Side-chain swaps in a nanobody against a Bacillus group-specific protein

Target sequence: MEHLEKVNRPQNLDEFIQQRCIVAIDKKIEAQLFYKACMKAFGLTKVSFIGTRTFYKNLKNMGLVLKKSNNNKIYIFGLTLK

Starting nanobody (VHH), numbered sequentially along the chain rather than by an antibody scheme: QVQLVESGGGLVQAGGSLTLSCVASGRTDSINAMGWFRQAPGKEREFVAAILRNGGNTNYADSVKGRFTISRDDAKNTVYLQMNSLKPEETAVYYCAATSRFVDLTNPGNYGYWGQGTQVTVSS

Folding the sequences together gives this model.
């Protein structure tokens, strides 16, 4: 229900991961999909220069592994969306 | 509600090796990451290495990459720091730290739990 999502809106990446993600060794998610999900949850419009480059660096500083796959898409390992 | 106890510090000659251990107790299932920091006299506490609980991903300060290895034994709630090719400038008190949050692991301000520290002295 969208009302429940609105009531539980995360304020930062820590809250988003705690509320909206499954954290497990066998999970992965495309980084751009994850980025878009976070921006939507934060209520931000797209602003490309504050976006993926800085966002991916922040994920790496959080200890997450980002790797490019054979299809040239970047994946985040160890979590996915609920 | 988490206690951290470091061990394994001591005196070692330059070029030598040392393994630090950190045992976590209490509500350890809430921990997202554990890390090691060090503080030399007169300097600020600096990041050394961190490891995520889930996934086992590691992060290292540039100054220690290739020489230090962080690892964990989940059954013992213990994190290890293997330090090889030690240099005199790595003389410091080494601290174990833990956080339950998904945050920048290189920032000591993001860790809520700290050990008492273990002295590492690297003689020239």
């Amino acid at each position: 229900m969208e009302h429940l999502e609105k009531v539980n809106r995360p304020q930062n990446l820590d809250e988003f991961i705690q509320q909206r993600c499954i954290v497990a060794i066998d999970k992965k998610i495309e980084a751009q999909l994850f980025y878009k999900a976070c921006m939507k949850a934060f209520g931000l419009t797209k602003v490309s220069f504050i976006g993926t480059r800085t966002f991916y660096k922040n994920l790496k500083n959080m200890g997450l592994v980002l790797k490019k796959s054979n299809n040239n898409k970047i994946y985040i390992f160890g979590l996915t969306l609920k | 509600q988490v206690q951290l106890v470091e061990s394994g510090g001591g005196l070692v000659q330059a070029g030598g090796s040392l393994t630090l251990s950190c045992v976590a107790s209490g509500r350890t299932d809430s921990i997202n990451a554990m890390g090691w920091f060090r503080q030399a006299p007169g300097k600020e506490r600096e990041f050394v290495a961190a490891i995520l609980r889930n996934g086992g991903n590691t992060n290292y300060a540039d100054s220690v990459k290739g020489r230090f290895t962080i690892s964990r034994d989940d059954a013992k709630n213990t994190v290890y720091l293997q330090m090889n090719s030690l240099k005199p400038e790595e003389t410091a008190v080494y601290y174990c730290a833990a956080t339950s949050r998904f945050v920048d692991l290189t920032n000591p301000g993001n860790y809520g739990y700290w050990g008492q520290g273990t002295q590492v002295t690297v003689s020239s």

The site on the group-specific protein includes helical residues D14, I17, Q18 and K60 to M62, strand residues V23, A24 and V65, and nearby loops. In the nanobody's CDR2, L52 rests on target G63, N54 on V23, and N57 on V65 while hydrogen bonding to the G63 backbone. In CDR3, the S100 backbone bonds to target Q18, R101 lies against D14, F102 covers a patch around I17, D104 meets N61, and L105 sits on M62.

None of these binders was made or assayed, so every structure and binding effect is a prediction. Each mutant carries one nanobody swap and is compared with the reference, the best design up to that point.

N57G comes out about level with the reference in the prediction. The asparagine's packing on target V65 goes, but glycine still bonds to the G63 backbone, now through its own backbone. Elsewhere, binder F102 gains contact with target M62 and binder N54 leaves V23. Keeping a bond to G63 may be why so little changes overall. N57 stays.

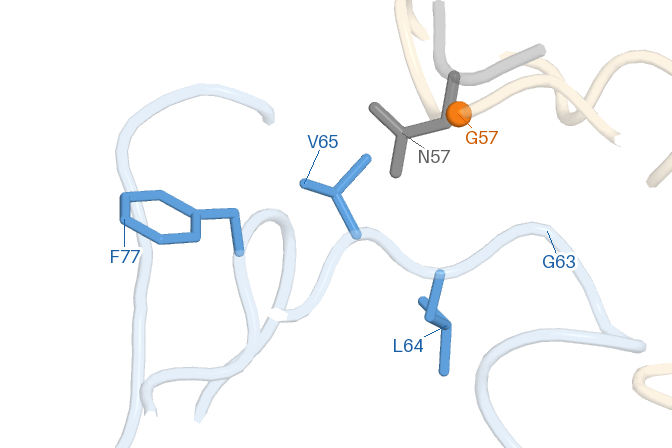
N57G near target G63, L64 and V65, with the old side chain gray, the new one orange and target residues blue, as in all the close-ups. Dashes in these pictures mark polar contacts in a single prediction; the description keeps to bonds found in a majority of the models.

N57L falls far behind in the prediction. The mutant cannot be placed reliably on the target, so there are no new contacts to read. Leucine is close to asparagine in size, but its side chain cannot hydrogen bond, and it plausibly covers the target's G63 backbone without offering it a partner.

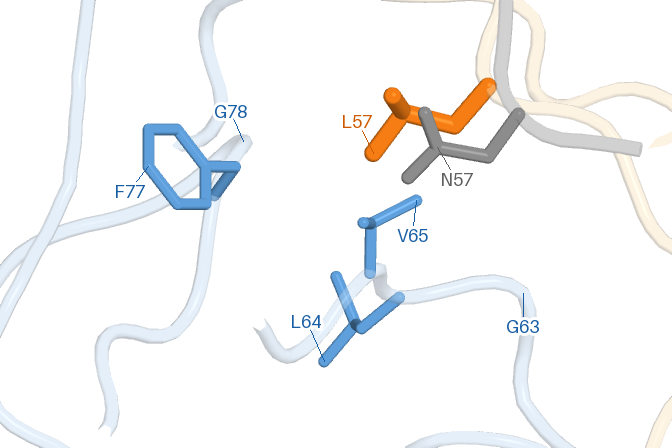
N57L beside target G63, L64, V65, F77 and G78.

With F102N, the prediction is much poorer, and no dependable binding mode emerges. The phenylalanine packs against target D14, I17, Q18 and V23, and its backbone bonds to D14. A small polar amide presumably cannot replace a ring that covers the hydrophobic I17 and V23.

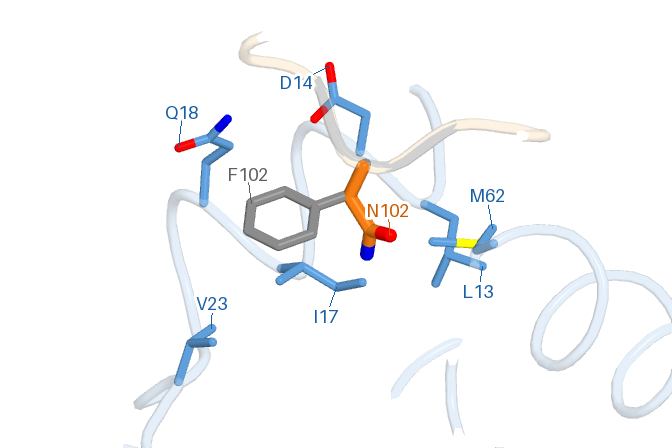
F102N laid onto the earlier design's pose, among target residues including D14, I17, Q18 and V23.

G55T comes out ahead in the prediction and becomes the reference. The CDR2 glycine only grazes target I25, and threonine grazes both I25 and G78, while binder N57 loses its packing on V65. Such faint contacts do not really explain the gain, though threonine may help by restricting the loop's flexibility.

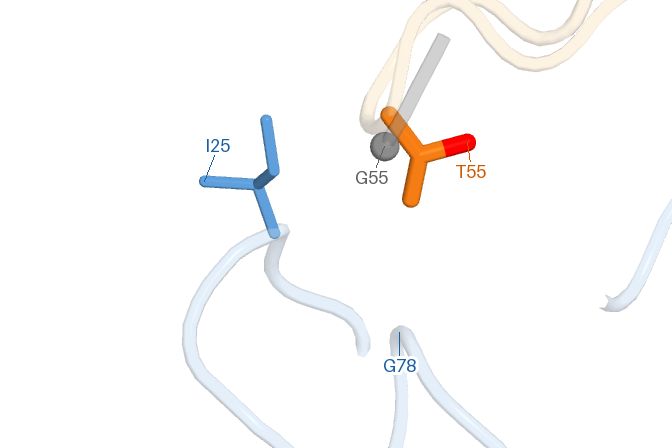
G55T next to target I25 and G78.

D104S also moves ahead in the prediction, so it is kept alongside T55. Aspartate packs on target N61, whereas serine only brushes N61 and M62. Since the improvement comes with looser contact, one possible reason is the removal of a charge that is costly to shield from water and has no salt bridge across the interface.

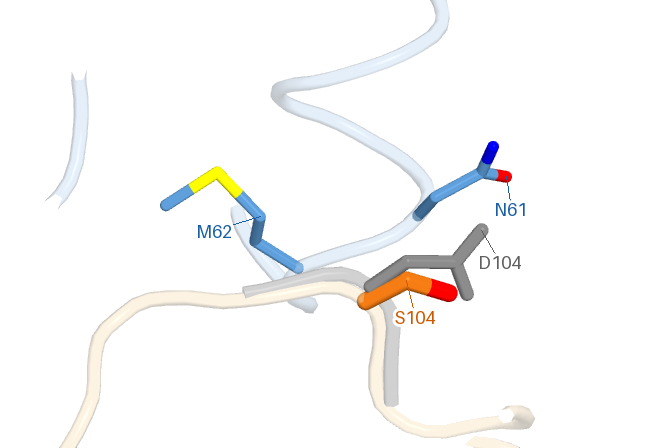
D104S next to target N61 and M62.

The prediction puts N54R well behind, with no trustworthy model of the complex. Asparagine lies against target V23, on the hydrophobic stretch that continues through A24 and I25. A long, charged arginine is probably a poor match for that surface.

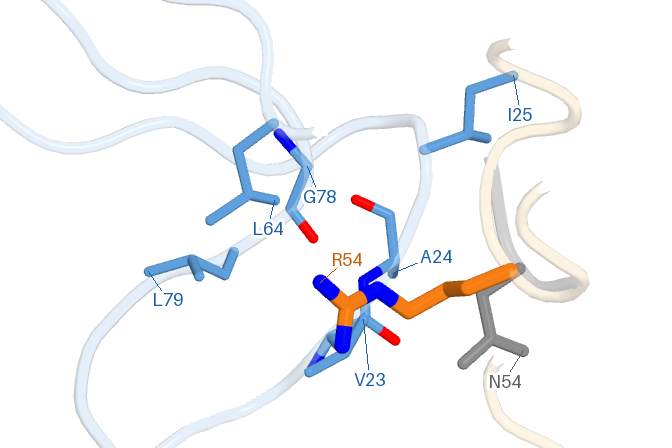
N54R laid onto the earlier design's pose, near target V23, A24, I25 and L64.

L52Y drops far behind in the prediction, and its position on the target is uncertain. Leucine packs on target G63, which has no side chain, so the nanobody comes close to the target's main chain here. Tyrosine's larger, rigid ring may not fit in that space.

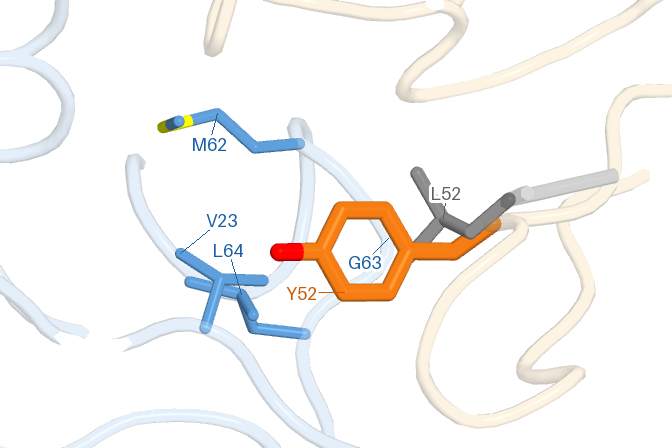
L52Y beside target V23, M62, G63 and L64.

For R101N, the predicted result is a large setback, without a convincing docked structure. Arginine lies against target D14, where its positive charge should complement the acid, although the modelled contact is packing rather than a salt bridge. Asparagine gives up both reach and charge, and either loss could matter.

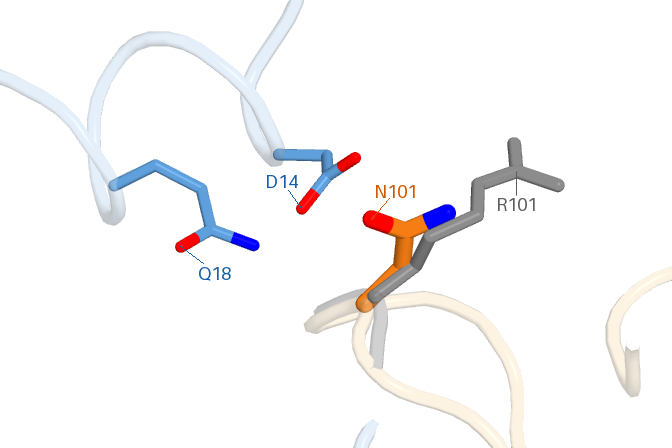
R101N laid onto the earlier design's pose, near target D14 and Q18.

N54I comes out far ahead in the prediction and joins T55 and S104 in the reference. Where asparagine packs on target V23 alone, isoleucine reaches A24 as well. A compact, branched hydrocarbon can bury these nonpolar side chains without stranding a polar group, which would also explain why arginine fares so differently here.

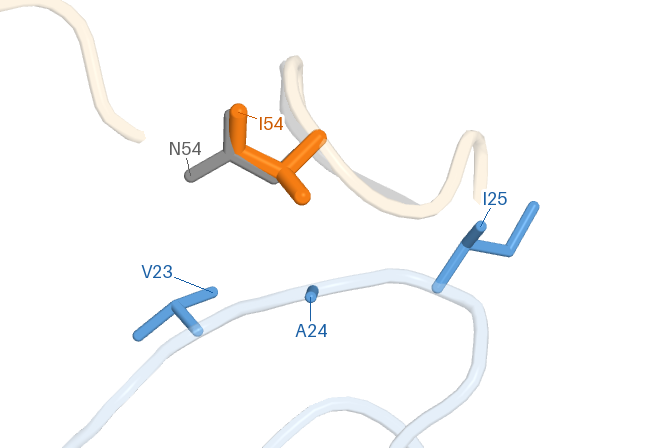
N54I against target V23, A24 and I25.

L105Y lands a long way behind in the prediction. Leucine packs on target M62 and makes a backbone-to-backbone hydrogen bond with N61. Tyrosine keeps both and spreads onto N61 and G63, while binder S104 settles against N61. The contacts do not account for the drop. The ring may be an awkward shape for this spot, and touching more of the target evidently need not help.

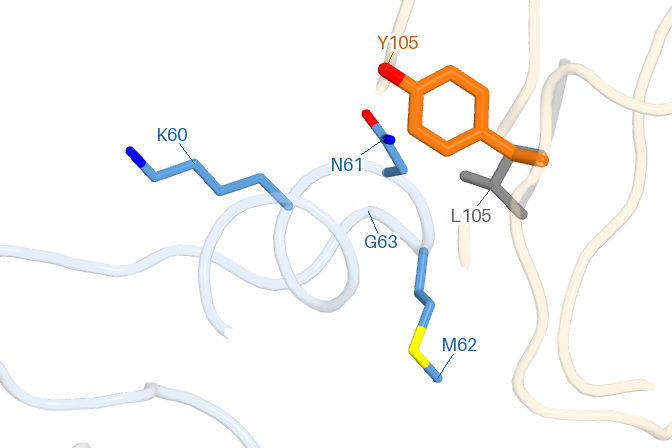
L105Y beside target K60, N61, M62 and G63.

L105Q trails the reference in the prediction. Glutamine keeps the backbone bond to target N61 and the packing on M62, and adds a hydrogen bond to the M62 backbone. Binder F102 also picks up M62. A polar group must give up bonds to water to enter an interface, so the new bond may not repay the loss of leucine's hydrophobic surface.

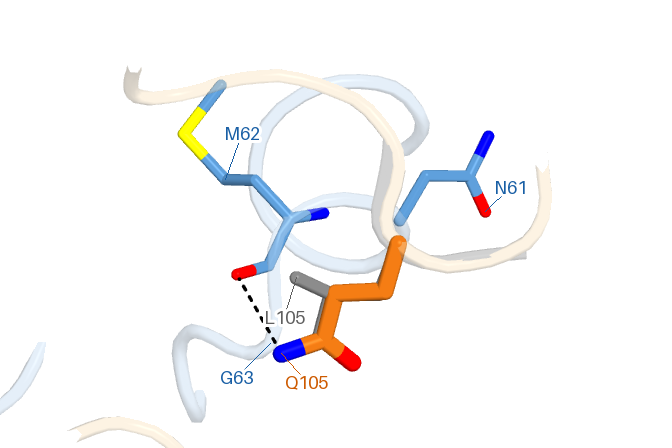
L105Q beside target N61, M62 and G63.

L105T comes out behind in the prediction too. The backbone bond to target N61 survives and binder S104 packs on N61, but the shorter threonine loses leucine's contact with M62. Every residue tried here keeps that backbone bond, which suggests that leucine's advantage lies in its size and nonpolar fit against the methionine.

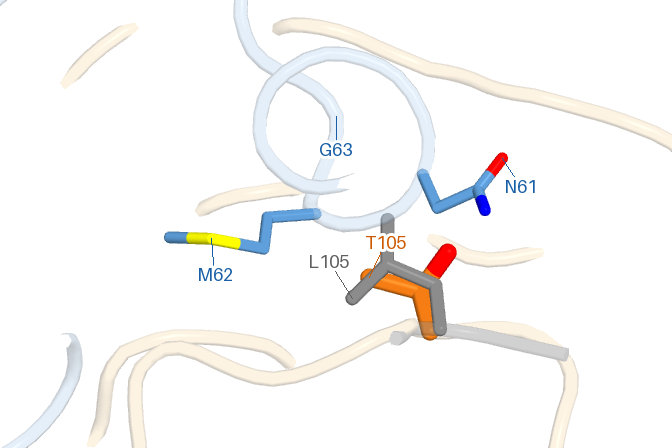
L105T beside target N61, M62 and G63.

N59T makes no real difference in the prediction, and the reference keeps N59. This CDR2 asparagine just skims target K60, and threonine skims G63 instead. Neither engages the target much, as expected for a position at the rim.

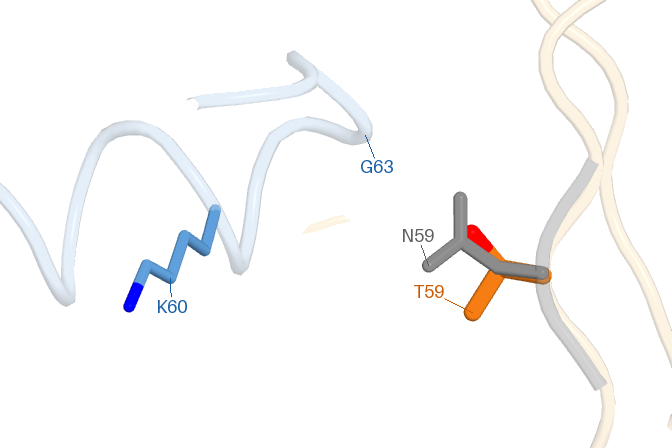
N59T near target K60 and G63.

The prediction places N57K behind the reference. Lysine packs on target V65, which asparagine no longer does in this background, but it loses the hydrogen bond to the G63 backbone. Taken with the glycine and leucine mutants, this suggests the bond is worth more than extra bulk near V65.

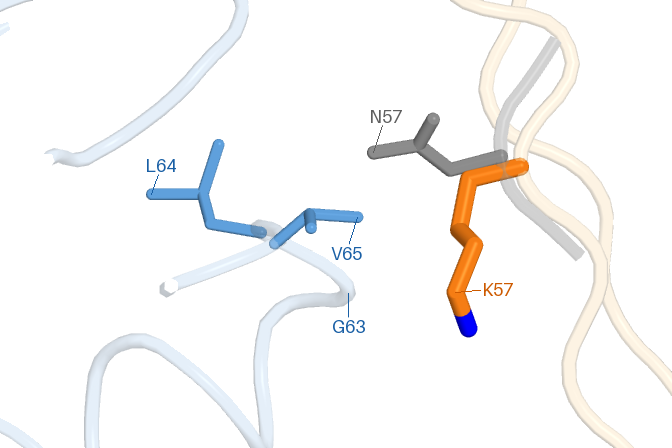
N57K beside target G63, L64 and V65.

F102P ends up far behind in the prediction, with no clear placement on the target. In the reference, phenylalanine packs on target I17, Q18 and V23 and bonds to D14 through its backbone. Proline is nonpolar but probably too short to cover that patch. It also lacks a backbone NH and may distort CDR3.

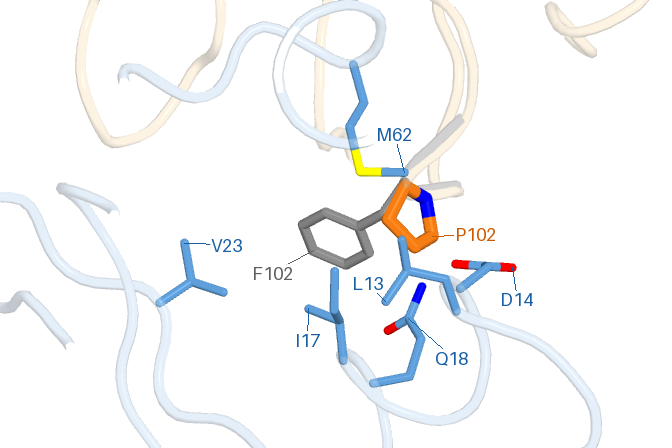
F102P laid onto the earlier design's pose, among target residues including D14, I17, Q18 and V23.

F102S likewise loses heavily in the prediction, and the complex cannot be modelled with confidence. Serine has an ordinary backbone that could still bond to target D14, but little to lay on I17 and V23. What asparagine, proline and serine all lack is the large hydrophobic ring, the likeliest common cause.

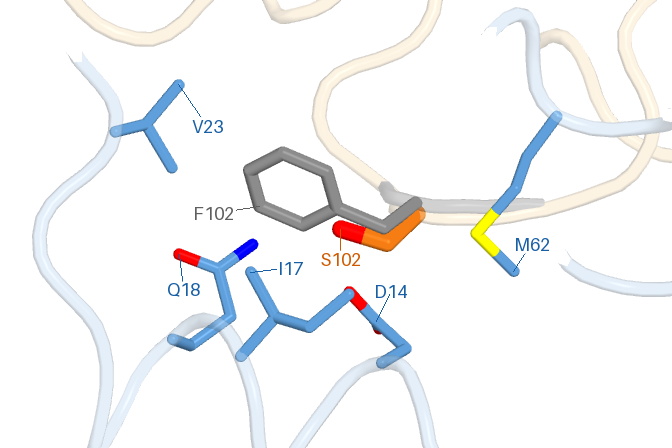
F102S laid onto the earlier design's pose, near target D14, I17, Q18, V23 and M62.

The best design overall is N54I/G55T/D104S, which comes out far ahead of the start in the prediction and has a confidently modelled interface.

Final sequence: QVQLVESGGGLVQAGGSLTLSCVASGRTDSINAMGWFRQAPGKEREFVAAILRITGNTNYADSVKGRFTISRDDAKNTVYLQMNSLKPEETAVYYCAATSRFVSLTNPGNYGYWGQGTQVTVSS

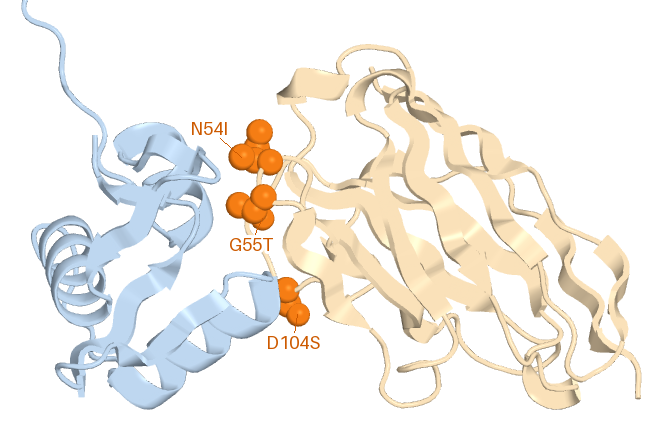
The final complex, with the target pale blue, the nanobody pale orange and the side chains that differ from the start as orange spheres.

Against this target, the predictions favor well-fitted hydrophobic side chains supported by backbone hydrogen bonds. In CDR3, they favor the ring of F102 over target I17, Q18 and V23, the long, positive R101 beside D14, and the medium-sized, nonpolar L105 on M62. The backbones of binder S100, F102 and L105 bond to target Q18, D14 and N61, respectively. In CDR2, they favor isoleucine at 54 against target V23 and A24, leucine at 52 over G63, and a residue at 57, asparagine or glycine, that bonds to the G63 backbone.

At the edges of the binder's footprint, threonine is preferred to glycine at 55 and serine to aspartate at 104, for less certain reasons, while 59 accepts asparagine or threonine. The predictions argue against tyrosine at 52 or 105, arginine at 54, leucine or lysine at 57, asparagine at 101, smaller residues at 102 and polar ones at 105, even when a swap adds contacts.